# Designing a minibinder for a Sphingobacterium lipocalin-like protein

The site on this lipocalin-like domain-containing protein from Sphingobacterium poses a problem of mixed chemistry. Its strands carry aromatic and aliphatic side chains interspersed with glutamates, and its loops add further acids. Covering nonpolar surface is generally favorable, but stripping water from a carboxylate is costly unless a charge or hydrogen bond compensates. A binder has to reconcile the two.

Target sequence: MKTLHVKHKPHSLWLTMCFFILLFTGCSKDNDFIDENDAKKTAESIVGKWNLEKLVNQEIPGTTDTYTGKNGEWAEFKKDGTGSQRWDEGDGSFDLEPFTWKVRADKLIFKENGDDDEEAFTIIKLTTQELVFKGEGTYKNGDGKDIKWIETYYLKK

Starting minibinder, 74 residues: MEIKRVIVEKPDGRYVLVELKGDRVRGYLTDKDGNILRKLSRFKAKNPNLTEEELRLYAPYIPPFPMFPRKPPV

Computed backbone of the complex, before any changes:
């Protein structure tokens, strides 16, 4: 017996006609937890140390700015949901920023130590060698124009 | 923990709110009234007891995107 707690995007399931074929015994009691199992597998694949390749900041309309990762800049995600990130301060010193993290569906949820709020990033790519995720939002500039911003982190093994 | 905040108008007409919280400084892009529009970089303060005047000096060193810290003068 499994309770069906996680489901309620009922809407786009028109294309589940293939599942209609599975009426015999196809109802897996764990189907409601597929996203959580996928999130667990995603989190397990994220665990480890990733070097910063680049950070791309876009504003639309606007410009794109790219920061190229330096040797020794990295983020480490630990299995216990903690982590640390190391950034070059630009003067030969570095800052270690502890954080906590978790995965929900395709989101990497991140909270730096001491922040009140979590940040959610969308995972765009995850292989054994690449982790790419982005944050995005909108704001109005001083002229009242809507600006979309996208910040994309490219990490590598 | 004391929280200290200042709003600085940048030469391009945008506003940055600079927040000292604990031993960290974080920038926010804001409107002129301090409503937060976008969260920007956070980094360790060189001095956790910065005055408001000293904290204003951080504004030019806060890049337009997070996680790229720069060393401010104080």
């Amino acid at each position: 017996m499994k309770t069906l707690h996680v489901k309620h995007k009922p809407h786009s399931l028109w294309l589940t006609m293939c599942f209609f074929i599975l009426l015999f015994t196809g109802c897996s009691k764990d189907n409601d937890f597929i996203d959580e199992n996928d999130a667990k597998k995603t989190a397990e694949s994220i665990v480890g140390k990733w070097n910063l390749e680049k950070l791309v900041n876009q504003e639309i309309p606007g410009t794109t700015d790219t920061y190229t990762g330096k040797n020794g800049e990295w983020a480490e995600f630990k299995k216990d949901g903690t982590g640390s990130q190391r950034w070059d301060e630009g003067d030969g010193s570095f800052d270690l920023e502890p954080f906590t993290w978790k995965v929900r569906a395709d989101k990497l949820i991140f909270k730096e130590n001491g922040d009140d709020d979590e940040e959610a990033f969308t995972i765009i790519k995850l292989t054994t060698q690449e982790l790419v995720f982005k944050g995005e939002g909108t704001y109005k500039n001083g002229d009242g124009k809507d600006i979309k911003w996208i910040e994309t982190y490219y990490l590598k093994k | 923990m004391e929280i200290k905040r200042v709003i600085v108008e940048k030469p391009d007409g945008r506003y940055v709110l600079v927040e000292l919280k604990g031993d960290r400084v974080r920038g926010y892009l804001t409107d002129k009234d301090g409503n937060i529009l976008r969260k920007l970089s956070r980094f360790k303060a060189k001095n956790p007891n910065l005055t408001e005047e000293e904290l204003r000096l951080y504004a030019p060193y806060i890049p337009p995107f997070p996680m790229f810290p720069r060393k401010p003068p104080v």

All structures and binding outcomes described here come from computation, and none from experiment.

The starting binder meets the target through several strands and a loop near its C terminus. Substitutions always refer to the binder. Each mutant is made from the working design, the best so far, is compared with it, and replaces it only by ranking better.

## 1. R24K

R24K is predicted to be tolerated, and the working design stays as it is. Arg24, on the binder's third strand, forms salt bridges with the target's Asp95 and Glu97 and a hydrogen bond to the backbone of Leu96. Lysine keeps only the Glu97 bridge. The pose shifts, and binder Arg42 loses its links to the target's Asn113 and Asp115. Arginine's wider network therefore seems dispensable here.

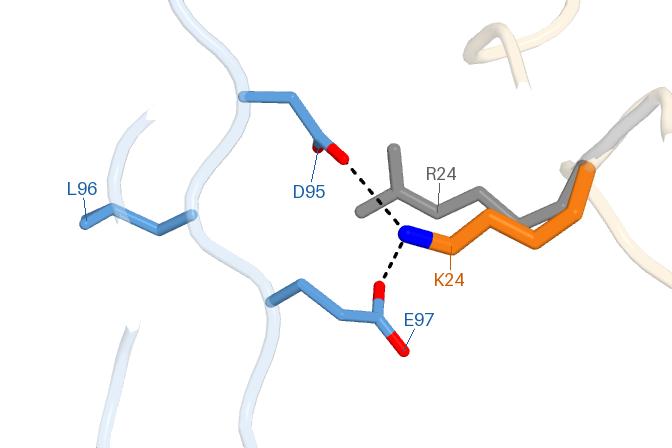
R24K near target Asp95, Leu96 and Glu97, with the old binder laid onto the new pose, the old side chain gray, the new one orange and target residues blue. Throughout, dashed lines are the polar contacts of just the one model drawn; the discussion ignores those that don't recur across predictions.

## 2. R26M

With R26M, predicted affinity decreases. Arg26, also on the third strand, pairs with the target's Glu112 and Asp115. Methionine is long and flexible but uncharged, and the mutant cannot be placed reliably on the target. These acids probably need a positive partner.

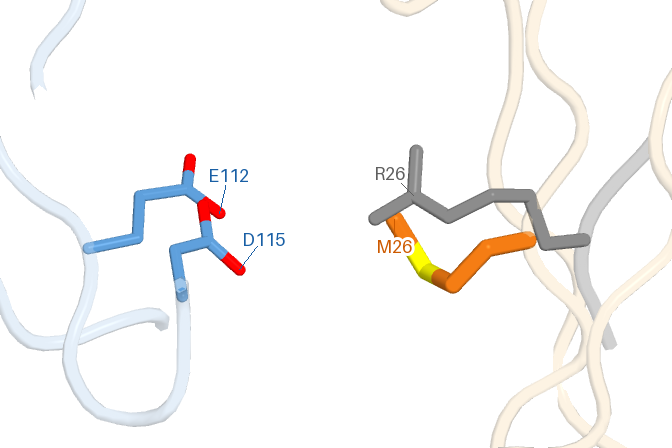
R26M with target Glu112 and Asp115.

## 3. K21S

The K21S mutant is predicted to bind worse. From the binder's second strand, Lys21 reaches a target loop, forming a salt bridge with Asp116 and a hydrogen bond to the backbone of Gly114. Serine makes no lasting contact, presumably because it has neither the reach nor the charge. Binder Arg24 also loses its bond to target Leu96, and binder Lys39 no longer rests against target Glu119.

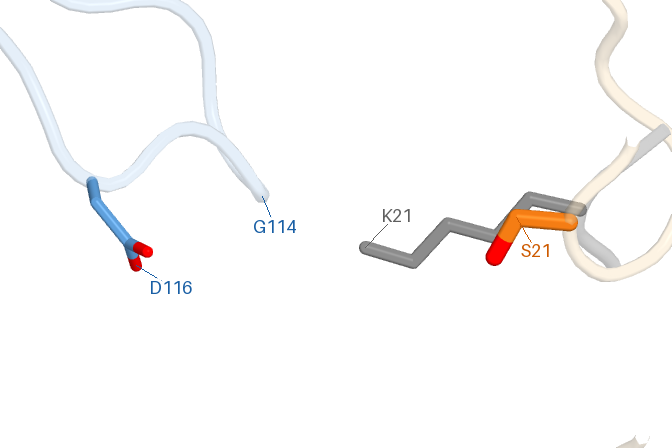
K21S with target Gly114 and Asp116.

## 4. L29M

L29M leaves the ranking about level and is not carried forward. Leu29, on the binder's third strand, lies against the target's Tyr139, and methionine does the same. The aromatic ring appears to accept either nonpolar shape.

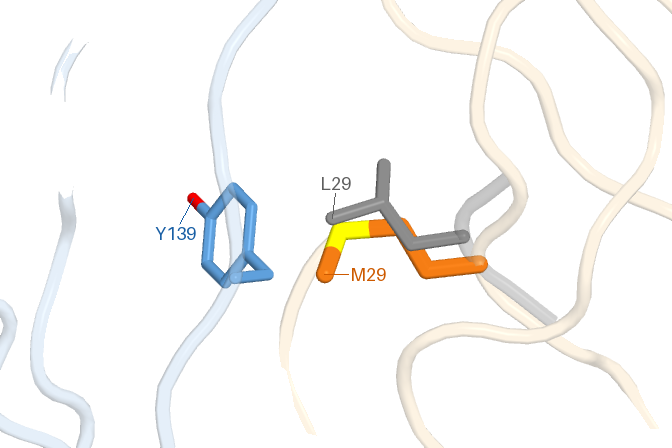
L29M with target Tyr139.

## 5. R26L

R26L is predicted to be damaging. Leucine cannot reproduce the salt bridges from binder Arg26 to the target's Glu112 and Asp115, and no dependable binding geometry emerges. Since a branched and an unbranched nonpolar residue both fare worse, the missing charge is a likelier cause than either shape.

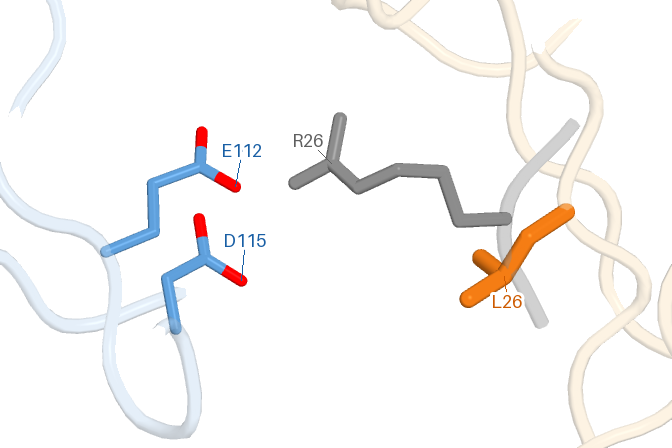
R26L with target Glu112 and Asp115.

## 6. F65G

The modelled interface improves with F65G, and this mutant becomes the working design. Phe65, in the binder's C-terminal loop, lies against the target's Asn57 and Asp65. Glycine gives up that contact and instead hydrogen-bonds through its backbone to target Glu151.

The pose shifts, bringing binder Pro66 against the target's Glu119 and Phe121, and binder Met67 against Phe110. In exchange, binder Lys21 loses its bond to target Gly114, and Arg24 its links to Asp95 and Leu96. The bulky ring may have been keeping the loop from settling against the target's aromatic residues.

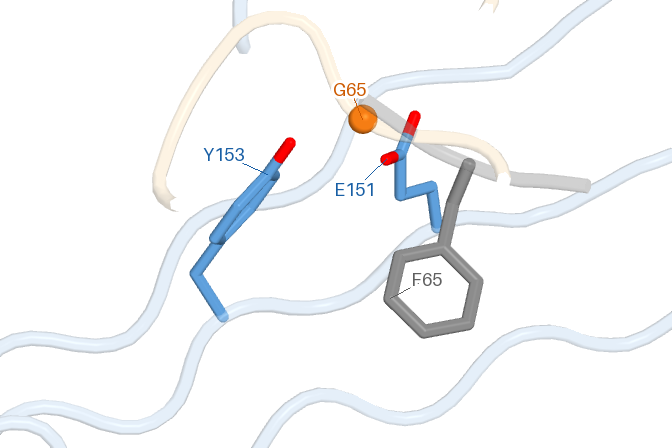
F65G near target Glu151 and Tyr153, with the old binder laid onto the new pose.

## 7. R24Y and P66T

Together, R24Y and P66T are predicted to be advantageous, and both enter the working design. Binder Tyr24 replaces arginine's salt bridge to target Glu97 with a hydrogen bond and close packing. In the binder's loop, Thr66 keeps proline's contacts with the target's Glu119 and Phe121 and adds Phe110. It also hydrogen-bonds to Glu151 and, through its backbone, to Tyr153, while binder Pro69 loses a backbone bond to target Trp87.

Threonine offers a methyl group, a hydroxyl and a backbone NH that proline lacks, a plausible match for mixed aromatic and acidic surroundings. This mutant cannot show which substitution supplies the gain.

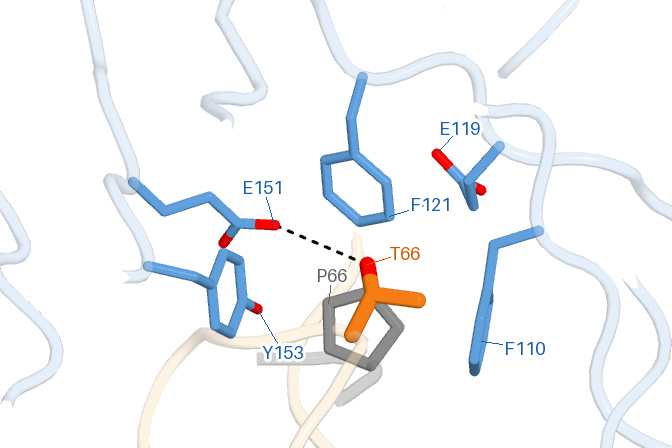
P66T with target Phe110, Glu119, Phe121, Glu151 and Tyr153.

## 8. K39A

K39A ranks worse. Lys39, on the binder's fourth strand, forms salt bridges with the target's Asp117 and Glu119 and lies along the latter. Alanine holds no consistent contact. The loss of a long, positive side chain beside this acidic loop is the likely explanation.

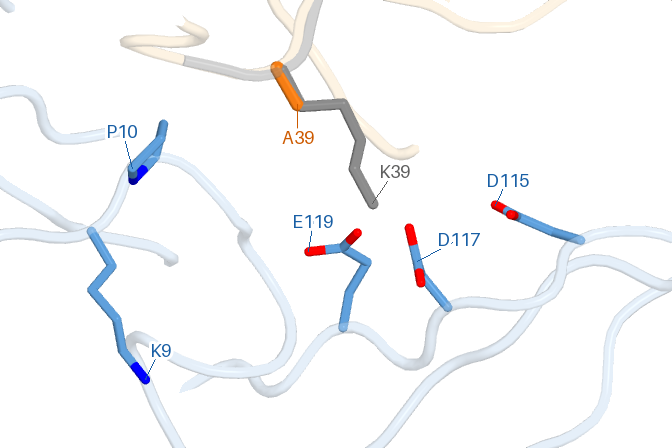
K39A with target Asp115, Asp117 and Glu119.

## 9. K39E and R70N

Predicted affinity decreases sharply when K39E is combined with R70N. Binder Glu39 makes none of lysine's contacts with the target's Asp117 and Glu119, and probably repels them. In the binder's loop, Arg70 lies against target Tyr67, whereas asparagine only grazes Tyr67 and Asp88.

The pose shifts, and binder Thr66, Met67 and Phe68 lose contact with the target's Phe110, Phe121 and Leu155, respectively. Charge reversal would fit the result for K39A, but R70N may share responsibility.

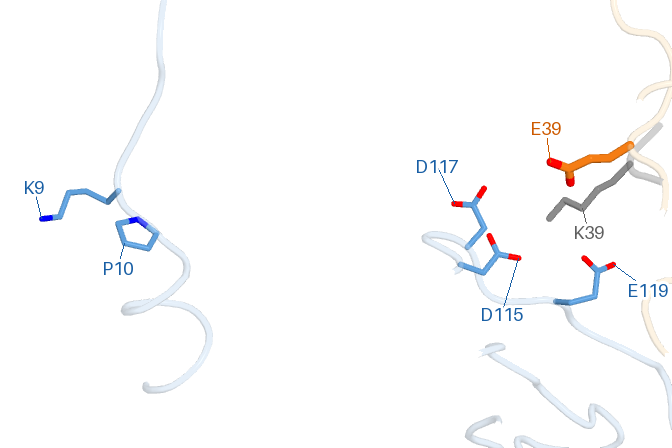
K39E with target Asp115, Asp117 and Glu119.

## 10. I3L and R5M

The pairing of I3L and R5M is predicted to be tolerated, and neither is retained. Binder position 3, in the N-terminal loop, has no persistent target contact as isoleucine or leucine. Arg5, on the first strand, only brushes the target's Thr3, and methionine loses even that. Binder Tyr24 stops packing against target Glu97, at no evident cost. Both substituted positions appear peripheral.

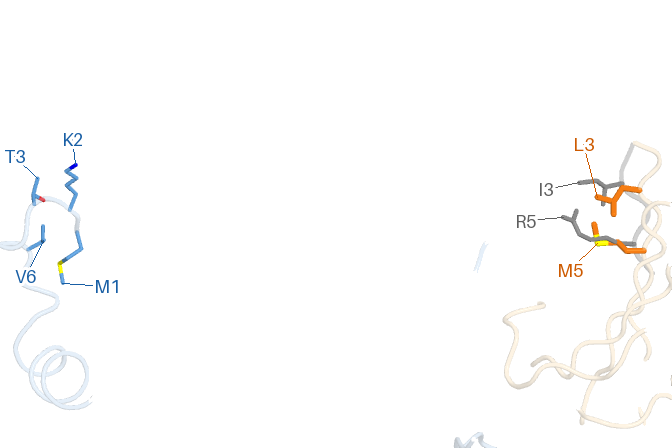
R5M and I3L with target Met1, Lys2, Thr3 and Val6.

## 11. R5D and R70F

With R5D and R70F, the modelled interface deteriorates. Binder position 5 trades a glancing contact with target Thr3 for one with Leu4. Binder Phe70 rests against target Tyr67 as arginine did, but binder Met67 loses target Phe121. Both substitutions make the binder less positive, which may be unfavorable against an acidic target, although their effects cannot be separated.

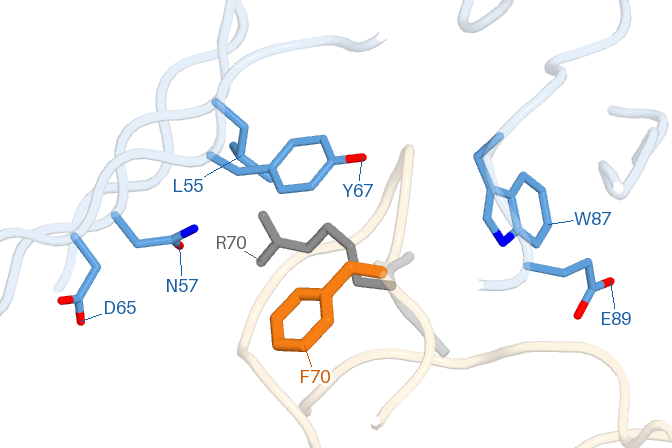
R70F with target Tyr67, Trp87 and Glu89.

## 12. E19S

The E19S mutant is predicted to bind much worse. Neither glutamate nor serine at this position on the binder's second strand stays in touch with the target, so direct contacts do not explain the result. The pose moves, and binder Tyr24, Thr66 and Met67 lose their packing against the target's Glu97, Phe110 and Phe121, respectively. Glu19 may help organize the binder itself.

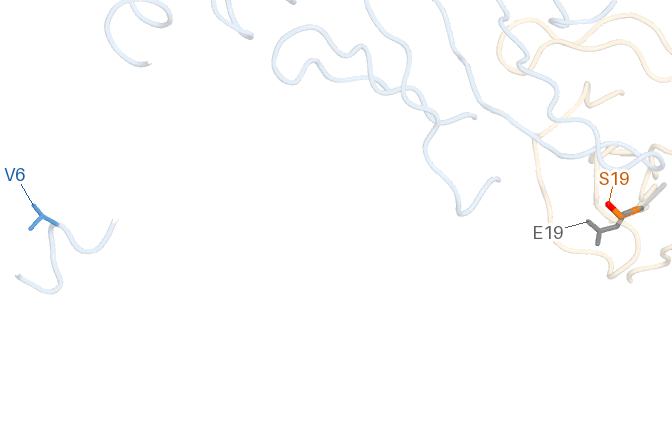
E19S with target Val6.

## 13. R38M and F43Y

R38M with F43Y ranks far worse. On the binder's fourth strand, Arg38 forms a salt bridge with target Glu59 and lies against Trp149. Methionine touches Trp149 and Tyr139 but cannot pair with the acid. Binder Tyr43 sits against target Trp87, which phenylalanine hardly reaches.

The pose shifts, separating binder Pro64 from target Asn57 and binder Met67 from Phe121. The added aromatic contacts may not make up for the lost salt bridge, though neither substitution is isolated here.

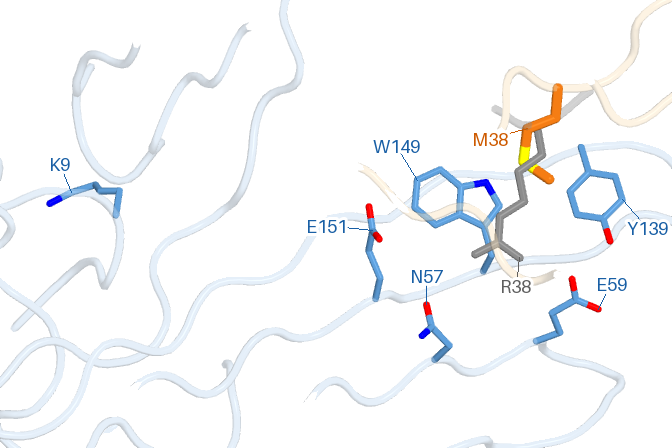
R38M with target Glu59, Tyr139 and Trp149.

## 14. R38E

R38E is predicted to be severely damaging. Binder Arg38 suits its surroundings, offering a positive charge to target Glu59 and a broad surface to Trp149. With glutamate, the complex has no trustworthy arrangement. Repulsion from the target's Glu59 and nearby Glu151 is a reasonable inference, and both mutants at this position are consistent with a need for positive charge.

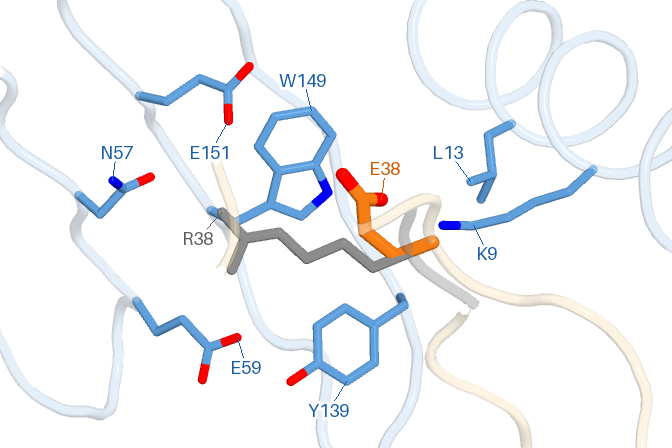
R38E near target Glu59, Trp149 and Glu151, with the mutant laid onto the earlier design's pose.

## 15. R5W and E19S

Combining R5W with E19S decreases predicted affinity. Binder Trp5 loses arginine's faint contact with target Thr3, binder Ser19 again has no stable partner on the target, and the pose shifts. The drop is smaller than for E19S alone, so tryptophan may offset some of the damage, but the contacts do not show how.

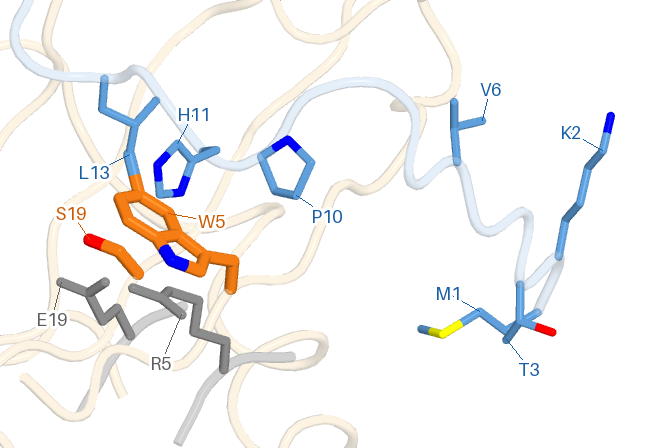
R5W and E19S with target Thr3, Val6, Pro10 and Leu13.

## 16. E19F and F68Y

The modelled interface deteriorates greatly with E19F and F68Y. Phe68, in the binder's loop, nestles among the target's Leu52, Glu73, Trp74, Ala75, Tyr153 and Leu155, with a backbone hydrogen bond to Gln85. The mutant cannot be docked with any certainty. A tyrosine hydroxyl may fit poorly in this largely nonpolar pocket. However, replacing binder Glu19 with serine is already very costly, so E19F could account for the result.

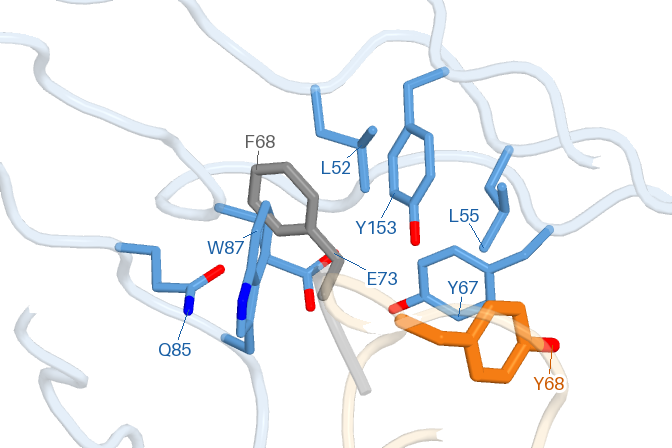
F68Y with target Leu52, Glu73, Gln85, Tyr153 and Leu155.

## 17. Y24F

Y24F is predicted to bind about as well as the working design, which keeps its tyrosine. Binder Phe24 still lies against target Glu97 but cannot hydrogen-bond to it, and binder Pro69 regains its backbone bond to target Trp87. The hydroxyl seems to contribute little. The tolerance of position 24 hints that P66T mattered more in mutant 7, without proving it.

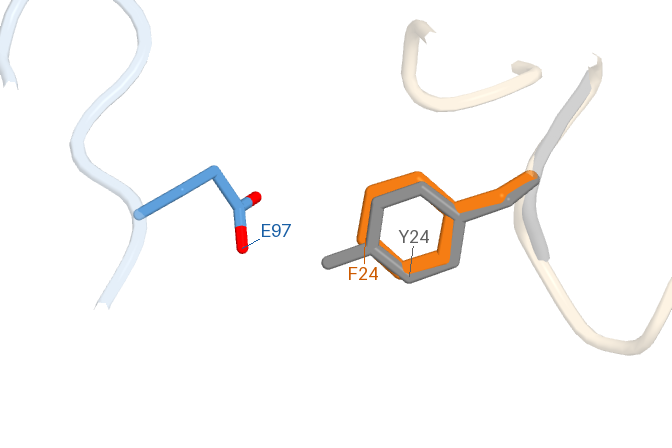
Y24F with target Glu97.

## 18. G65I

Predicted affinity increases with G65I, which joins the working design. By this stage, binder Gly65 only skims the target's Glu151 and Tyr153. Isoleucine makes a nonpolar contact with target Leu55. As the pose adjusts, binder Arg42 gains a hydrogen bond to the backbone of target Gly114, and Pro69 gains a backbone bond to Trp87, while Pro64 leaves Asn57.

Glycine outranks phenylalanine here, and isoleucine outranks glycine once Thr66 and Tyr24 are present. A compact aliphatic group may fill space that the larger ring fits poorly.

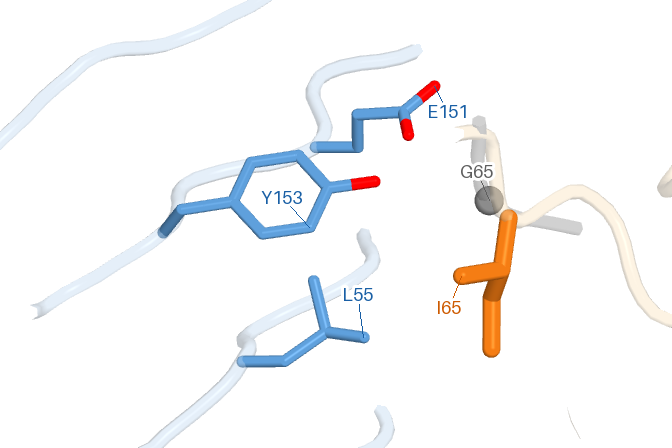
G65I with target Leu55, Glu151 and Tyr153.

## 19. L37Y

The L37Y mutant ranks far worse. Leu37, on the binder's fourth strand, rests against the target's Tyr139, and tyrosine does too. Elsewhere, binder Arg38 loses Tyr139, and Arg42 loses its contacts with the target's Gly114 and Asp115. New salt bridges join binder Arg26, Lys39 and Arg42 to the target's Glu112, Asp115 and Glu97, respectively, yet do not rescue the mutant. The larger ring may crowd Arg38, but the contacts do not fully explain so large a drop.

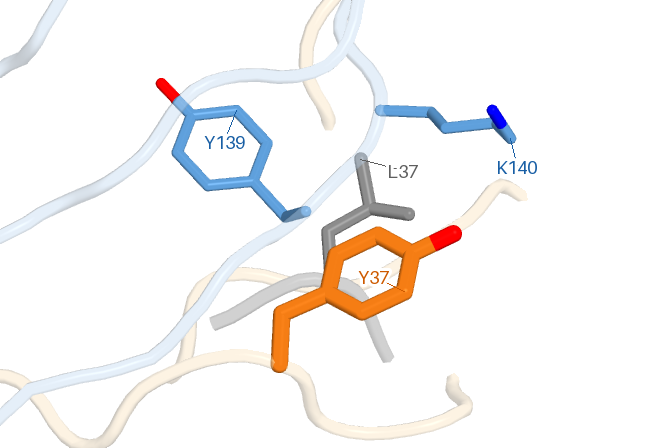
L37Y with target Tyr139 and Lys140.

## The resulting design

The best design overall is mutant 18, which differs from the start by R24Y, G65I and P66T. It ranks far better than the starting binder, and its interface is predicted with confidence.

Final sequence: MEIKRVIVEKPDGRYVLVELKGDYVRGYLTDKDGNILRKLSRFKAKNPNLTEEELRLYAPYIPPITMFPRKPPV

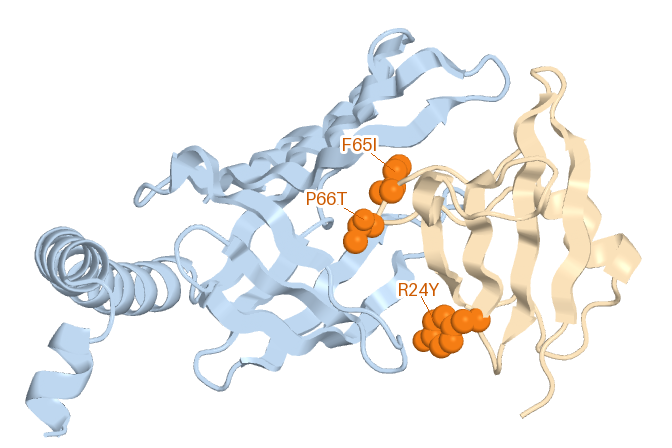
The whole final complex, with the target pale blue, the binder pale orange and the side chains that differ from the start as orange spheres.

## What the predictions favor

The predictions favor long, positive side chains on the binder's strands, facing the target's acids. In the final model, Lys21 pairs with Asp116, Arg26 with Asp115, Arg38 with Glu59, and Lys39 with Asp117 and Glu119. Every tested replacement at these binder positions ranks worse. Binder Arg42 pairs with target Glu112 but is untested.

In the binder's loop, the preference is for close nonpolar fit supported by hydrogen bonds. Ile65 meets target Leu55, and Thr66 combines packing against Phe110 and Phe121 with bonds to Glu151 and Tyr153. Binder Met67 and Phe68 sit among the target's aromatic and aliphatic residues, and Arg70 engages its Tyr67 and Glu73, although no mutant isolates their contributions.

Beside target Tyr139, the predictions accept leucine or methionine at binder position 29 and favor leucine over tyrosine at 37. Position 24 is permissive, with lysine matching arginine and phenylalanine matching tyrosine. They argue against neutralizing or reversing the positive charges at 21, 26, 38 and 39, placing phenylalanine at 65, or replacing Glu19, which appears to matter despite having no lasting contact with the target.